# Mutating a minibinder against 6-carboxy-5,6,7,8-tetrahydropterin synthase

The target is 6-carboxy-5,6,7,8-tetrahydropterin synthase from Myxococcota.

Target sequence: MWEISQETCFAAAHQLRLAPGEGERLHGHNWRVKATVRASRLDDRGFVLDFNDLGRILRELVEPYEHVFLNEIAPYDDVNPSAENIARVVADALAAKIDDARVSVNRVELWENDTCAATYFRS

Starting binder sequence: GLSDEEAFELFLDTLSEEGRQAVLDGSATDEEFFEYMGEFADKYPELVGEKGWVRNLFEQAEIYRAAQ

Predicted complex (target, then binder):
């Protein structure tokens, strides 16, 4: 079993929906995203995937988030744009593009800053 | 409603002189810019209900700097 990872980032604002009367101020982060992909066998080149392909796909998935108020775009106009939910949405979207019989997205890690992270594990 | 340029001018008017300068000259980090946007949203909640206002403020700052 092998894993590979790639990272990207985006700058976005969010406002968490809390209990009534607990209004949270809009704030933003330089979000860091790390995706980890697994394979039980390597391909003919000895790869899980090409790192550049993984990086490109991940970057394309989060590009719509750049300089955006996440609450305004689907699915965050319905689901609270917490780090946990963003990690899940990105992980599921990445898996829809990558997963096959040999290769699967294992997890996405999302940092709000250098010390605060959420990880969503697929499976 | 306000045009993109009018919203940006109103945003700048909510800032301290130092904050205004930092946005206009590009020295504000994205984190600082988001903090300024949070303060703007508190003061003018009716203006932040329209889609795309965060992106507009980033874009207007870039337009200003490109014209310098």
């Amino acid at each position: 079993m092998w894993e590979i990872s790639q990272e990207t980032c985006f700058a976005a604002a969010h406002q968490l929906r809390l209990a009534p009367g607990e209004g949270e101020r809009l704030h933003g982060h330089n979000w860091r995203v790390k995706a980890t992909v697994r394979a039980s066998r390597l391909d003919d080149r000895g790869f899980v995937l090409d790192f550049n392909d993984l990086g490109r796909i991940l970057r394309e998935l989060v590009e719509p988030y750049e300089h955006v108020f996440l609450n305004e775009i689907a699915p965050y106009d319905d689901v609270n744009p917490s780090a946990e939910n963003i990690a899940r949405v990105v992980a599921d979207a990445l898996a829809a593009k990558i997963d096959d019989a040999r290769v699967s997205v294992n997890r996405v890690e999302l940092w709000e800053n250098d010390t605060c992270a959420a990880t969503y594990f697929r499976s | 409603g306000l045009s993109d340029e009018e919203a940006f001018e109103l945003f700048l008017d909510t800032l301290s002189e130092e904050g205004r300068q930092a946005v206009l000259d590009g020295s504000a980090t994205d984190e600082e810019f988001f903090e300024y946007m949070g303060e703007f949203a508190d003061k003018y909640p009716e203006l932040v209900g329209e889609k795309g206002w965060v992106r507009n403020l980033f874009e207007q700052a870039e337009i200003y700097r490109a014209a310098q």

Every structure here is predicted, and every binding outcome is inferred from those predictions rather than measured.

## E39R

Does E39R make the binder–target association less stable? No, predicted stability is about the same, and the starting design remains the incumbent, the best so far. The binder's Glu39 only grazes target Arg25, and Arg39 puts a like charge near it. Probably little is lost because the original contact is so slight.

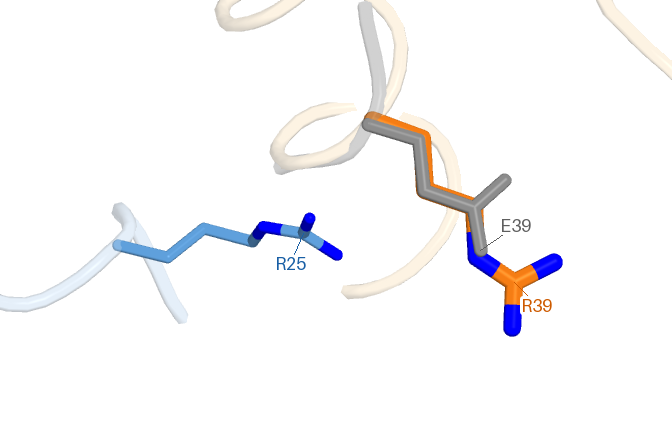
E39R beside target Arg25, with the old side chain gray, the new one orange and the target blue. These views use one predicted model apiece and draw its polar contacts as dashes; the text goes by what most predictions agree on, which may be fewer bonds.

## F34H

With F34H, does the binder become less sticky toward the target? Yes, it is predicted to be far less sticky. The binder's Phe34 rests on the target's strand residues Ala11, Ala12, Ala13 and Gly28. His34 keeps those neighbours, and binder Asp30 gains a hydrogen bond to target His67. A surface of alanines and glycine presumably suits a nonpolar phenyl ring better than a smaller, polar imidazole.

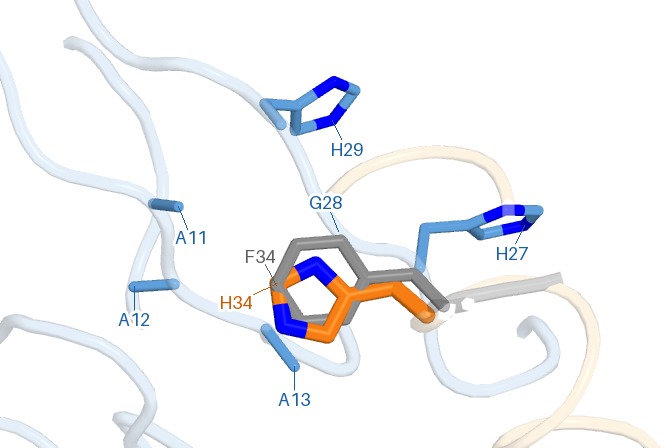
F34H among target Ala11, Ala12, Ala13 and Gly28.

## E39D and V48M

How do E39D and V48M affect recognition of the target? Predicted recognition improves, and this mutant becomes the incumbent. Unlike Glu39, Asp39 forms a salt bridge with target Arg25, which also gains a salt bridge from binder Glu35 and a backbone hydrogen bond from binder Gly38. Val48 only brushes target Glu72, whereas the longer Met48 reaches the target's hydrophobic Leu26 and Phe69. Binder Lys51 loses its contact with Glu72. Either mutation, or both, could supply the gain.

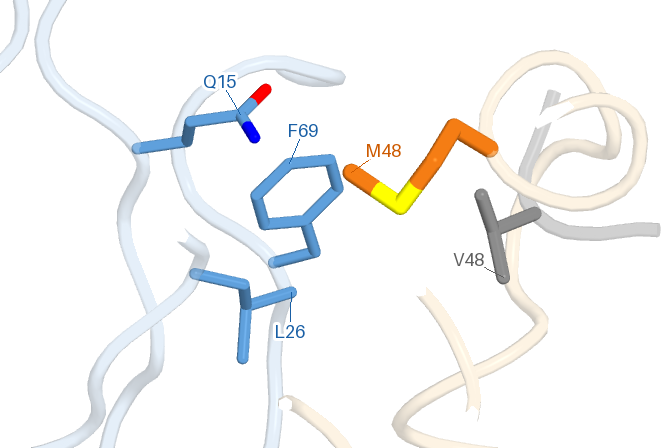
V48M near target Gln15, Leu26 and Phe69.

## W53I and F58L

Do W53I and F58L destabilise the association? Yes, the modelled complex is much less stable. The binder's Trp53 lies against target Leu26, while Ile53 merely skims target Glu72. Leu58 keeps Phe58's contact with target His67, but binder Met48 leaves target Phe69 and binder Arg55 loses its backbone hydrogen bond to His67. New contacts from binder Asp30 and Glu31 do not compensate. At least one of the broad aromatic side chains seems to matter.

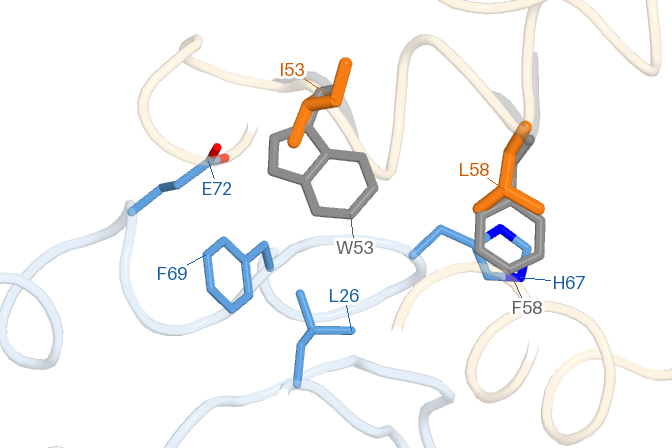
W53I and F58L with target Leu26, His67, Phe69 and Glu72.

## D39G and M48R

Is the binder less sticky with D39G and M48R? Yes, its predicted stickiness falls. Gly39 has no side chain to continue Asp39's salt bridge with target Arg25. Arg48 gives up Met48's packing against target Leu26 and Phe69 for a faint touch on Gln15. Both recently gained interactions disappear together, so their separate worth is unknown.

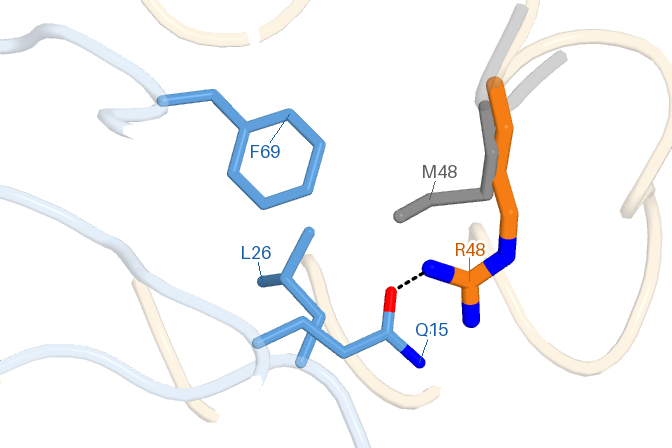
M48R near target Gln15, Leu26 and Phe69.

## F34Y

What does F34Y do to recognition? Predicted recognition suffers greatly. The binder's Tyr34 covers the same alanines and glycine as Phe34, and adds hydrogen bonds to the backbone of target Ala11 and Ala12. The contacts alone do not explain the drop. Perhaps fitting a hydroxyl here, and stripping away its water, costs more than the new bonds repay.

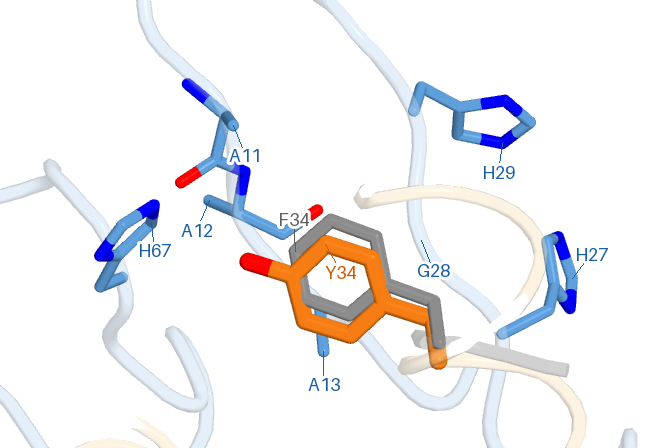
F34Y among target Ala11, Ala12, Ala13 and Gly28.

## G38E and G52A

Do G38E and G52A make the association less stable? Yes, computed stability declines. The binder's Glu38 packs against target Leu26 and His27 and hydrogen-bonds to the latter, but target Arg25 loses both Gly38's backbone hydrogen bond and binder Glu35's salt bridge. Ala52 preserves Gly52's backbone bond to target Glu72. Disruption around Arg25 is a plausible cause, though the alanine may contribute.

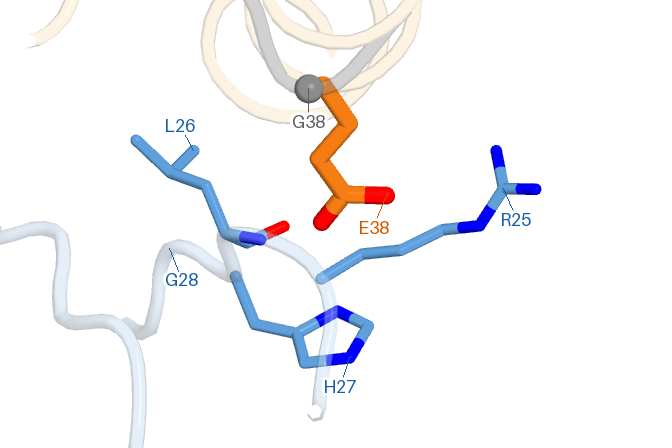
G38E beside target Arg25, Leu26, His27 and Gly28.

## E31L

With E31L, does the binder lose stickiness? No, it is predicted to become stickier, and the mutant takes over as incumbent. The binder's Glu31 by now hardly reaches target Asn30, whereas Leu31 settles against both His29 and Asn30. Binder Asp30 also gains a hydrogen bond to target His67. Even polar residues offer surfaces for packing, and leucine may use these without the cost of burying a charge.

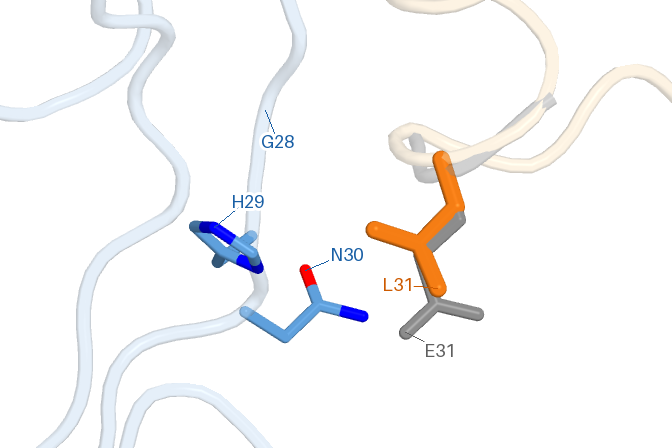
E31L beside target Gly28, His29 and Asn30.

## G52V and F58S

How does recognition respond to G52V and F58S? It suffers severely in the prediction. Val52 loses Gly52's backbone hydrogen bond to target Glu72, and Ser58 replaces Phe58's packing against target His67 with a hydrogen bond. Binder Met48 and Trp53 both come away from target Leu26. A branched residue may distort the binder's loop, serine may be too small to replace a ring, or both.

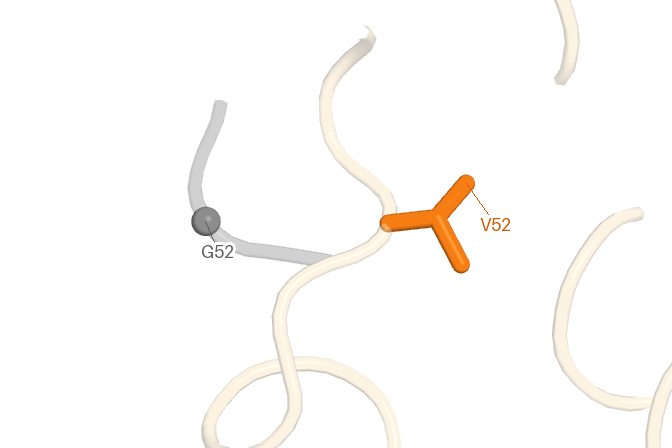
G52V, with the old binder laid onto the new pose and no target residue drawn.

## M37I

Does M37I weaken the association? No, predicted stability is essentially unchanged, so the incumbent stays. The binder's Met37 and its replacement are both hydrophobic, and both just graze target Leu26. Binder Glu35 loses a backbone hydrogen bond to target Arg25, and binder Val54 loses contact with target Val68, apparently at little cost.

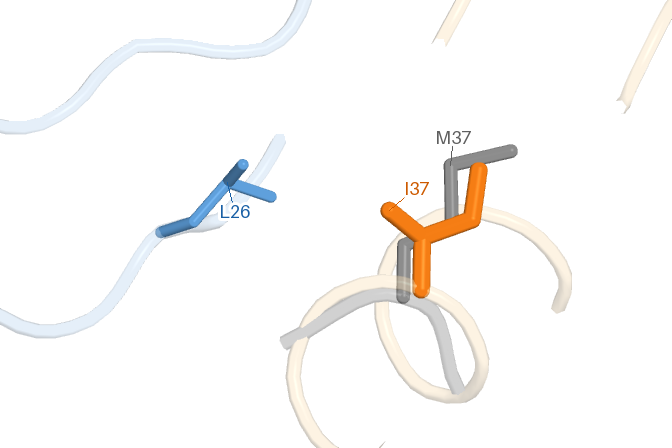
M37I near target Leu26.

## V54L and F58Y

Do V54L and F58Y leave the binder less sticky? No, it is modelled as about equally sticky, and neither mutation is kept. Leu54 sits against target Val68 and Phe69 as Val54 does, and Tyr58 meets target His67 as Phe58 does. Preserving hydrophobic and aromatic character seems sufficient, even though backbone hydrogen bonds from binder Glu35 and Arg55 are lost.

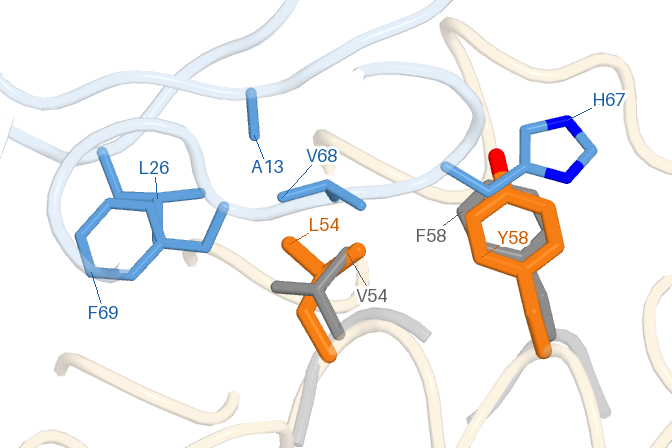
V54L and F58Y near target His67, Val68 and Phe69.

## G38L and E50R

What is the effect of G38L and E50R on recognition? Predicted recognition suffers. Leu38 trades Gly38's backbone bond to target Arg25 for packing against target Leu26, and binder Glu35 and Asp39 lose their salt bridges to Arg25. Binder position 50 scarcely meets target Glu72 with either side chain. As with Glu38, bulk at 38 appears to disturb the Arg25 contacts, although neither mutant isolates that position.

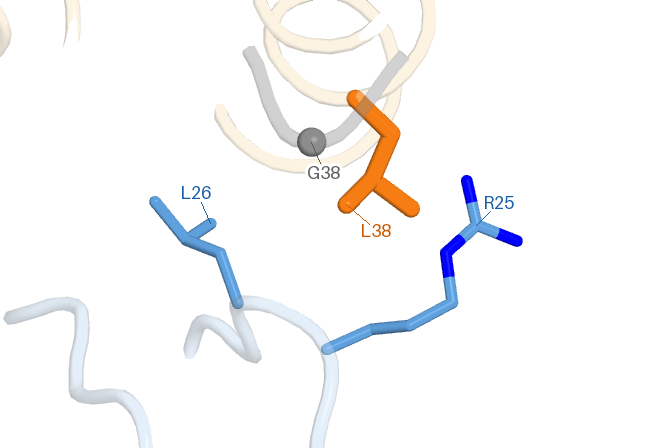
G38L beside target Arg25 and Leu26.

## D42E and E50N

Is the association less stable with D42E and E50N? No, it is predicted to be more stable, and both mutations join the incumbent. Glu42 retains Asp42's salt bridge with target Arg25, while Asn50, like Glu50, only brushes target Glu72. The contacts therefore leave the gain unexplained. The longer acid might reach Arg25 more comfortably, or a neutral residue at 50 might ease repulsion from Glu72.

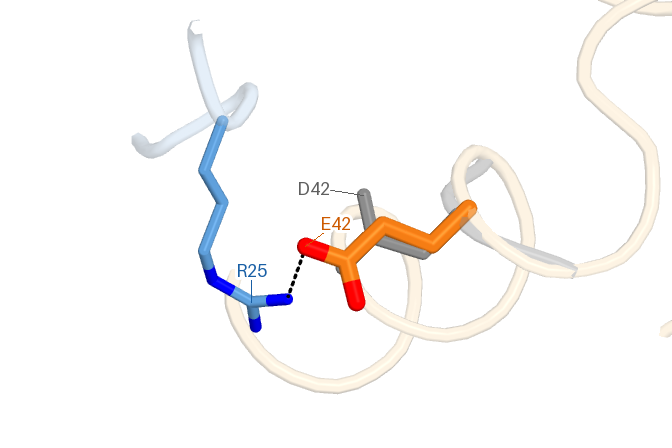
D42E beside target Arg25.

## L31N and F34R

With L31N and F34R, does the binder become less sticky? Yes, far less by prediction. The mutant cannot be placed reliably on the target, so its contacts are unknown. In the incumbent, Leu31 packs against target His29 and Asn30, and Phe34 covers the target's alanine patch. Polar and charged replacements probably suit these packing roles poorly.

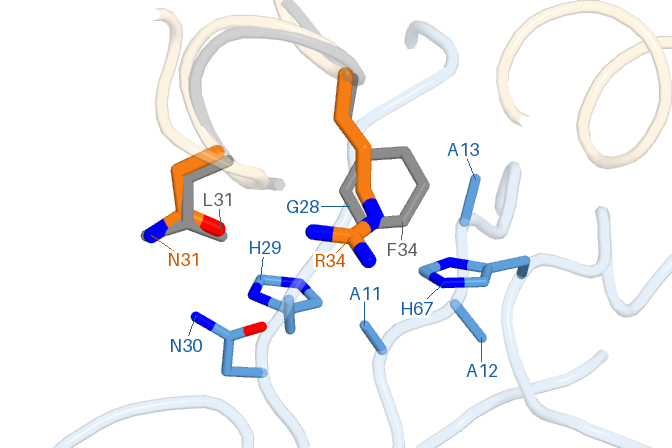
F34R and L31N with target Ala11 to Ala13 and Gly28 to Asn30.

## D30Y and V54Y

How well does the binder recognise the target with D30Y and V54Y? Much less well, according to the prediction. Tyr30 keeps Asp30's contacts with target Ala11 and His67 and removes a like charge near Glu66. Tyr54 keeps Val54's contacts with target Val68 and Phe69 and adds Glu72. However, His67 loses its backbone bond with binder Arg55 and its packing with binder Phe58. One or both tyrosines may be bulky enough to lever that binder helix away.

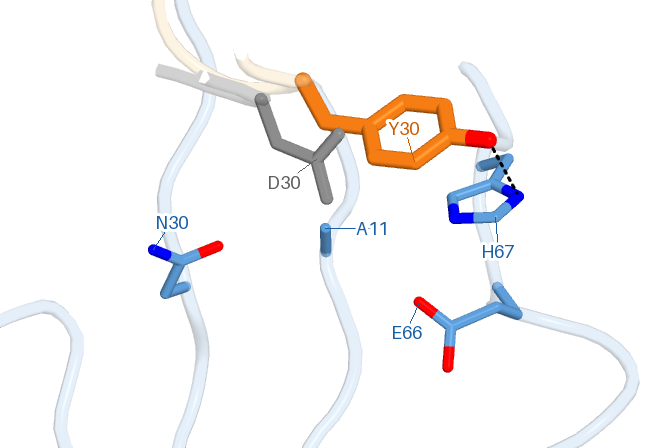
D30Y among target Ala11, Asn30, Glu66 and His67.

## F34Y and M37E

Do F34Y and M37E reduce the stability of the association? Yes, predicted stability drops sharply. No trustworthy binding arrangement emerges to compare with Phe34's seat on the target's alanines or Met37's light touch on target Leu26. F34Y alone is very damaging in an earlier incumbent and may account for this result, leaving the role of Glu37 uncertain.

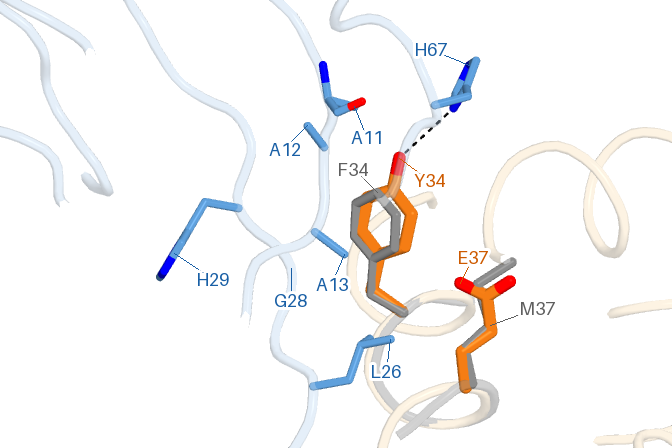
F34Y and M37E with target Ala11 to Ala13, Leu26 and Gly28.

## F34R and W53R

Is the mutant carrying F34R and W53R less sticky? Yes, it is expected to be far less sticky. Its placement is too uncertain to assign contacts. Arginines replace the binder rings that cover the target's alanine patch and Leu26, and neither surface offers an opposite charge. That mismatch is a likely cause, though the blame cannot be divided.

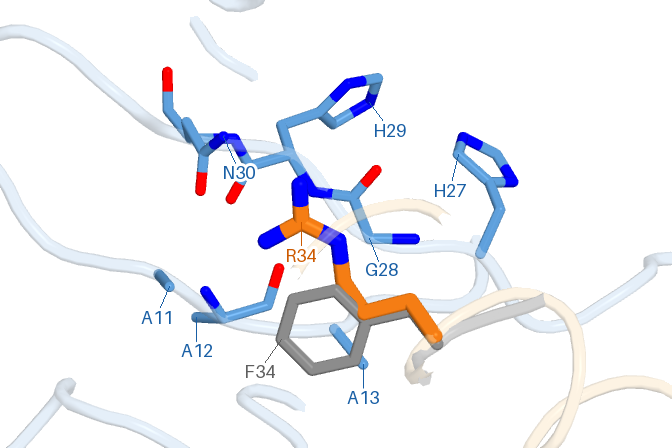
F34R, with the mutant laid onto the earlier design's pose, near target Ala11 to Ala13 and His27 to Asn30.

## M37R and N50H

What happens to recognition with M37R and N50H? Predicted recognition deteriorates greatly, and no dependable pose is found. The binder's Met37 and Asn50 only skim target Leu26 and Glu72 respectively, so the old contacts do not explain the loss. Since Ile37 is tolerated while mutants with Glu37 or Arg37 fare badly, position 37 may need to stay nonpolar, but neither charge is tested alone.

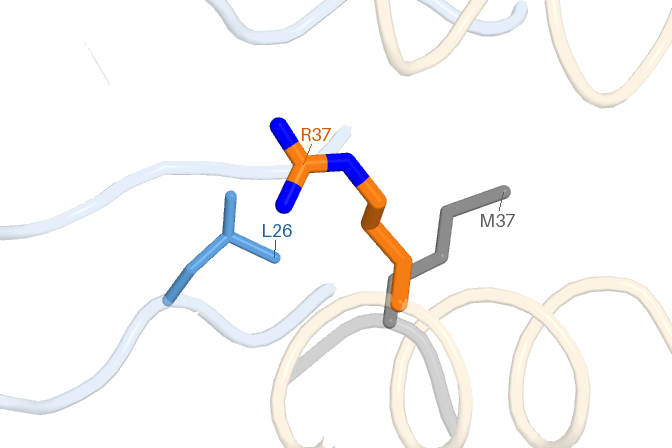
M37R near target Leu26.

## The final design and what the target favors

The best design overall is the incumbent formed by D42E and E50N, which also carries E31L, E39D and V48M. It is predicted to bind far better than the starting design, and its interface is modelled with confidence.

Final binder sequence: GLSDEEAFELFLDTLSEEGRQAVLDGSATDLEFFEYMGDFAEKYPELMGNKGWVRNLFEQAEIYRAAQ

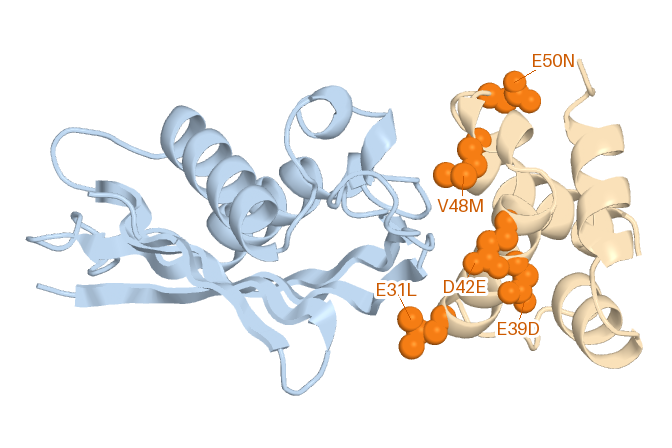
The final complex, with the target pale blue, the binder pale orange and the side chains that differ from the start as orange spheres.

The predictions most clearly favor phenylalanine at binder position 34, over the target's Ala11 to Ala13 and Gly28; even histidine or tyrosine is very costly. Nearby, they favor leucine over glutamate at 31, against target His29 and Asn30.

The other preferences rest mostly on paired mutations and are less certain. Target Arg25 appears best served by acids at binder positions 35, 39 and 42, with glycine at 38 leaving room. The target's loop residues Leu26, His67, Val68 and Phe69 suit methionine at 48, tryptophan at 53, valine or leucine at 54 and an aromatic ring at 58. Binder Gly52 supplies a backbone hydrogen bond to target Glu72.

The predictions disfavor polar groups at 34, charge at 37 or 48, bulk at 38 or 52, tyrosines at 30 and 54 together, and loss of the rings at 53 and 58. Extra hydrogen bonds are no guarantee of better predicted binding, especially when they come at the expense of nonpolar packing or the contacts around Arg25.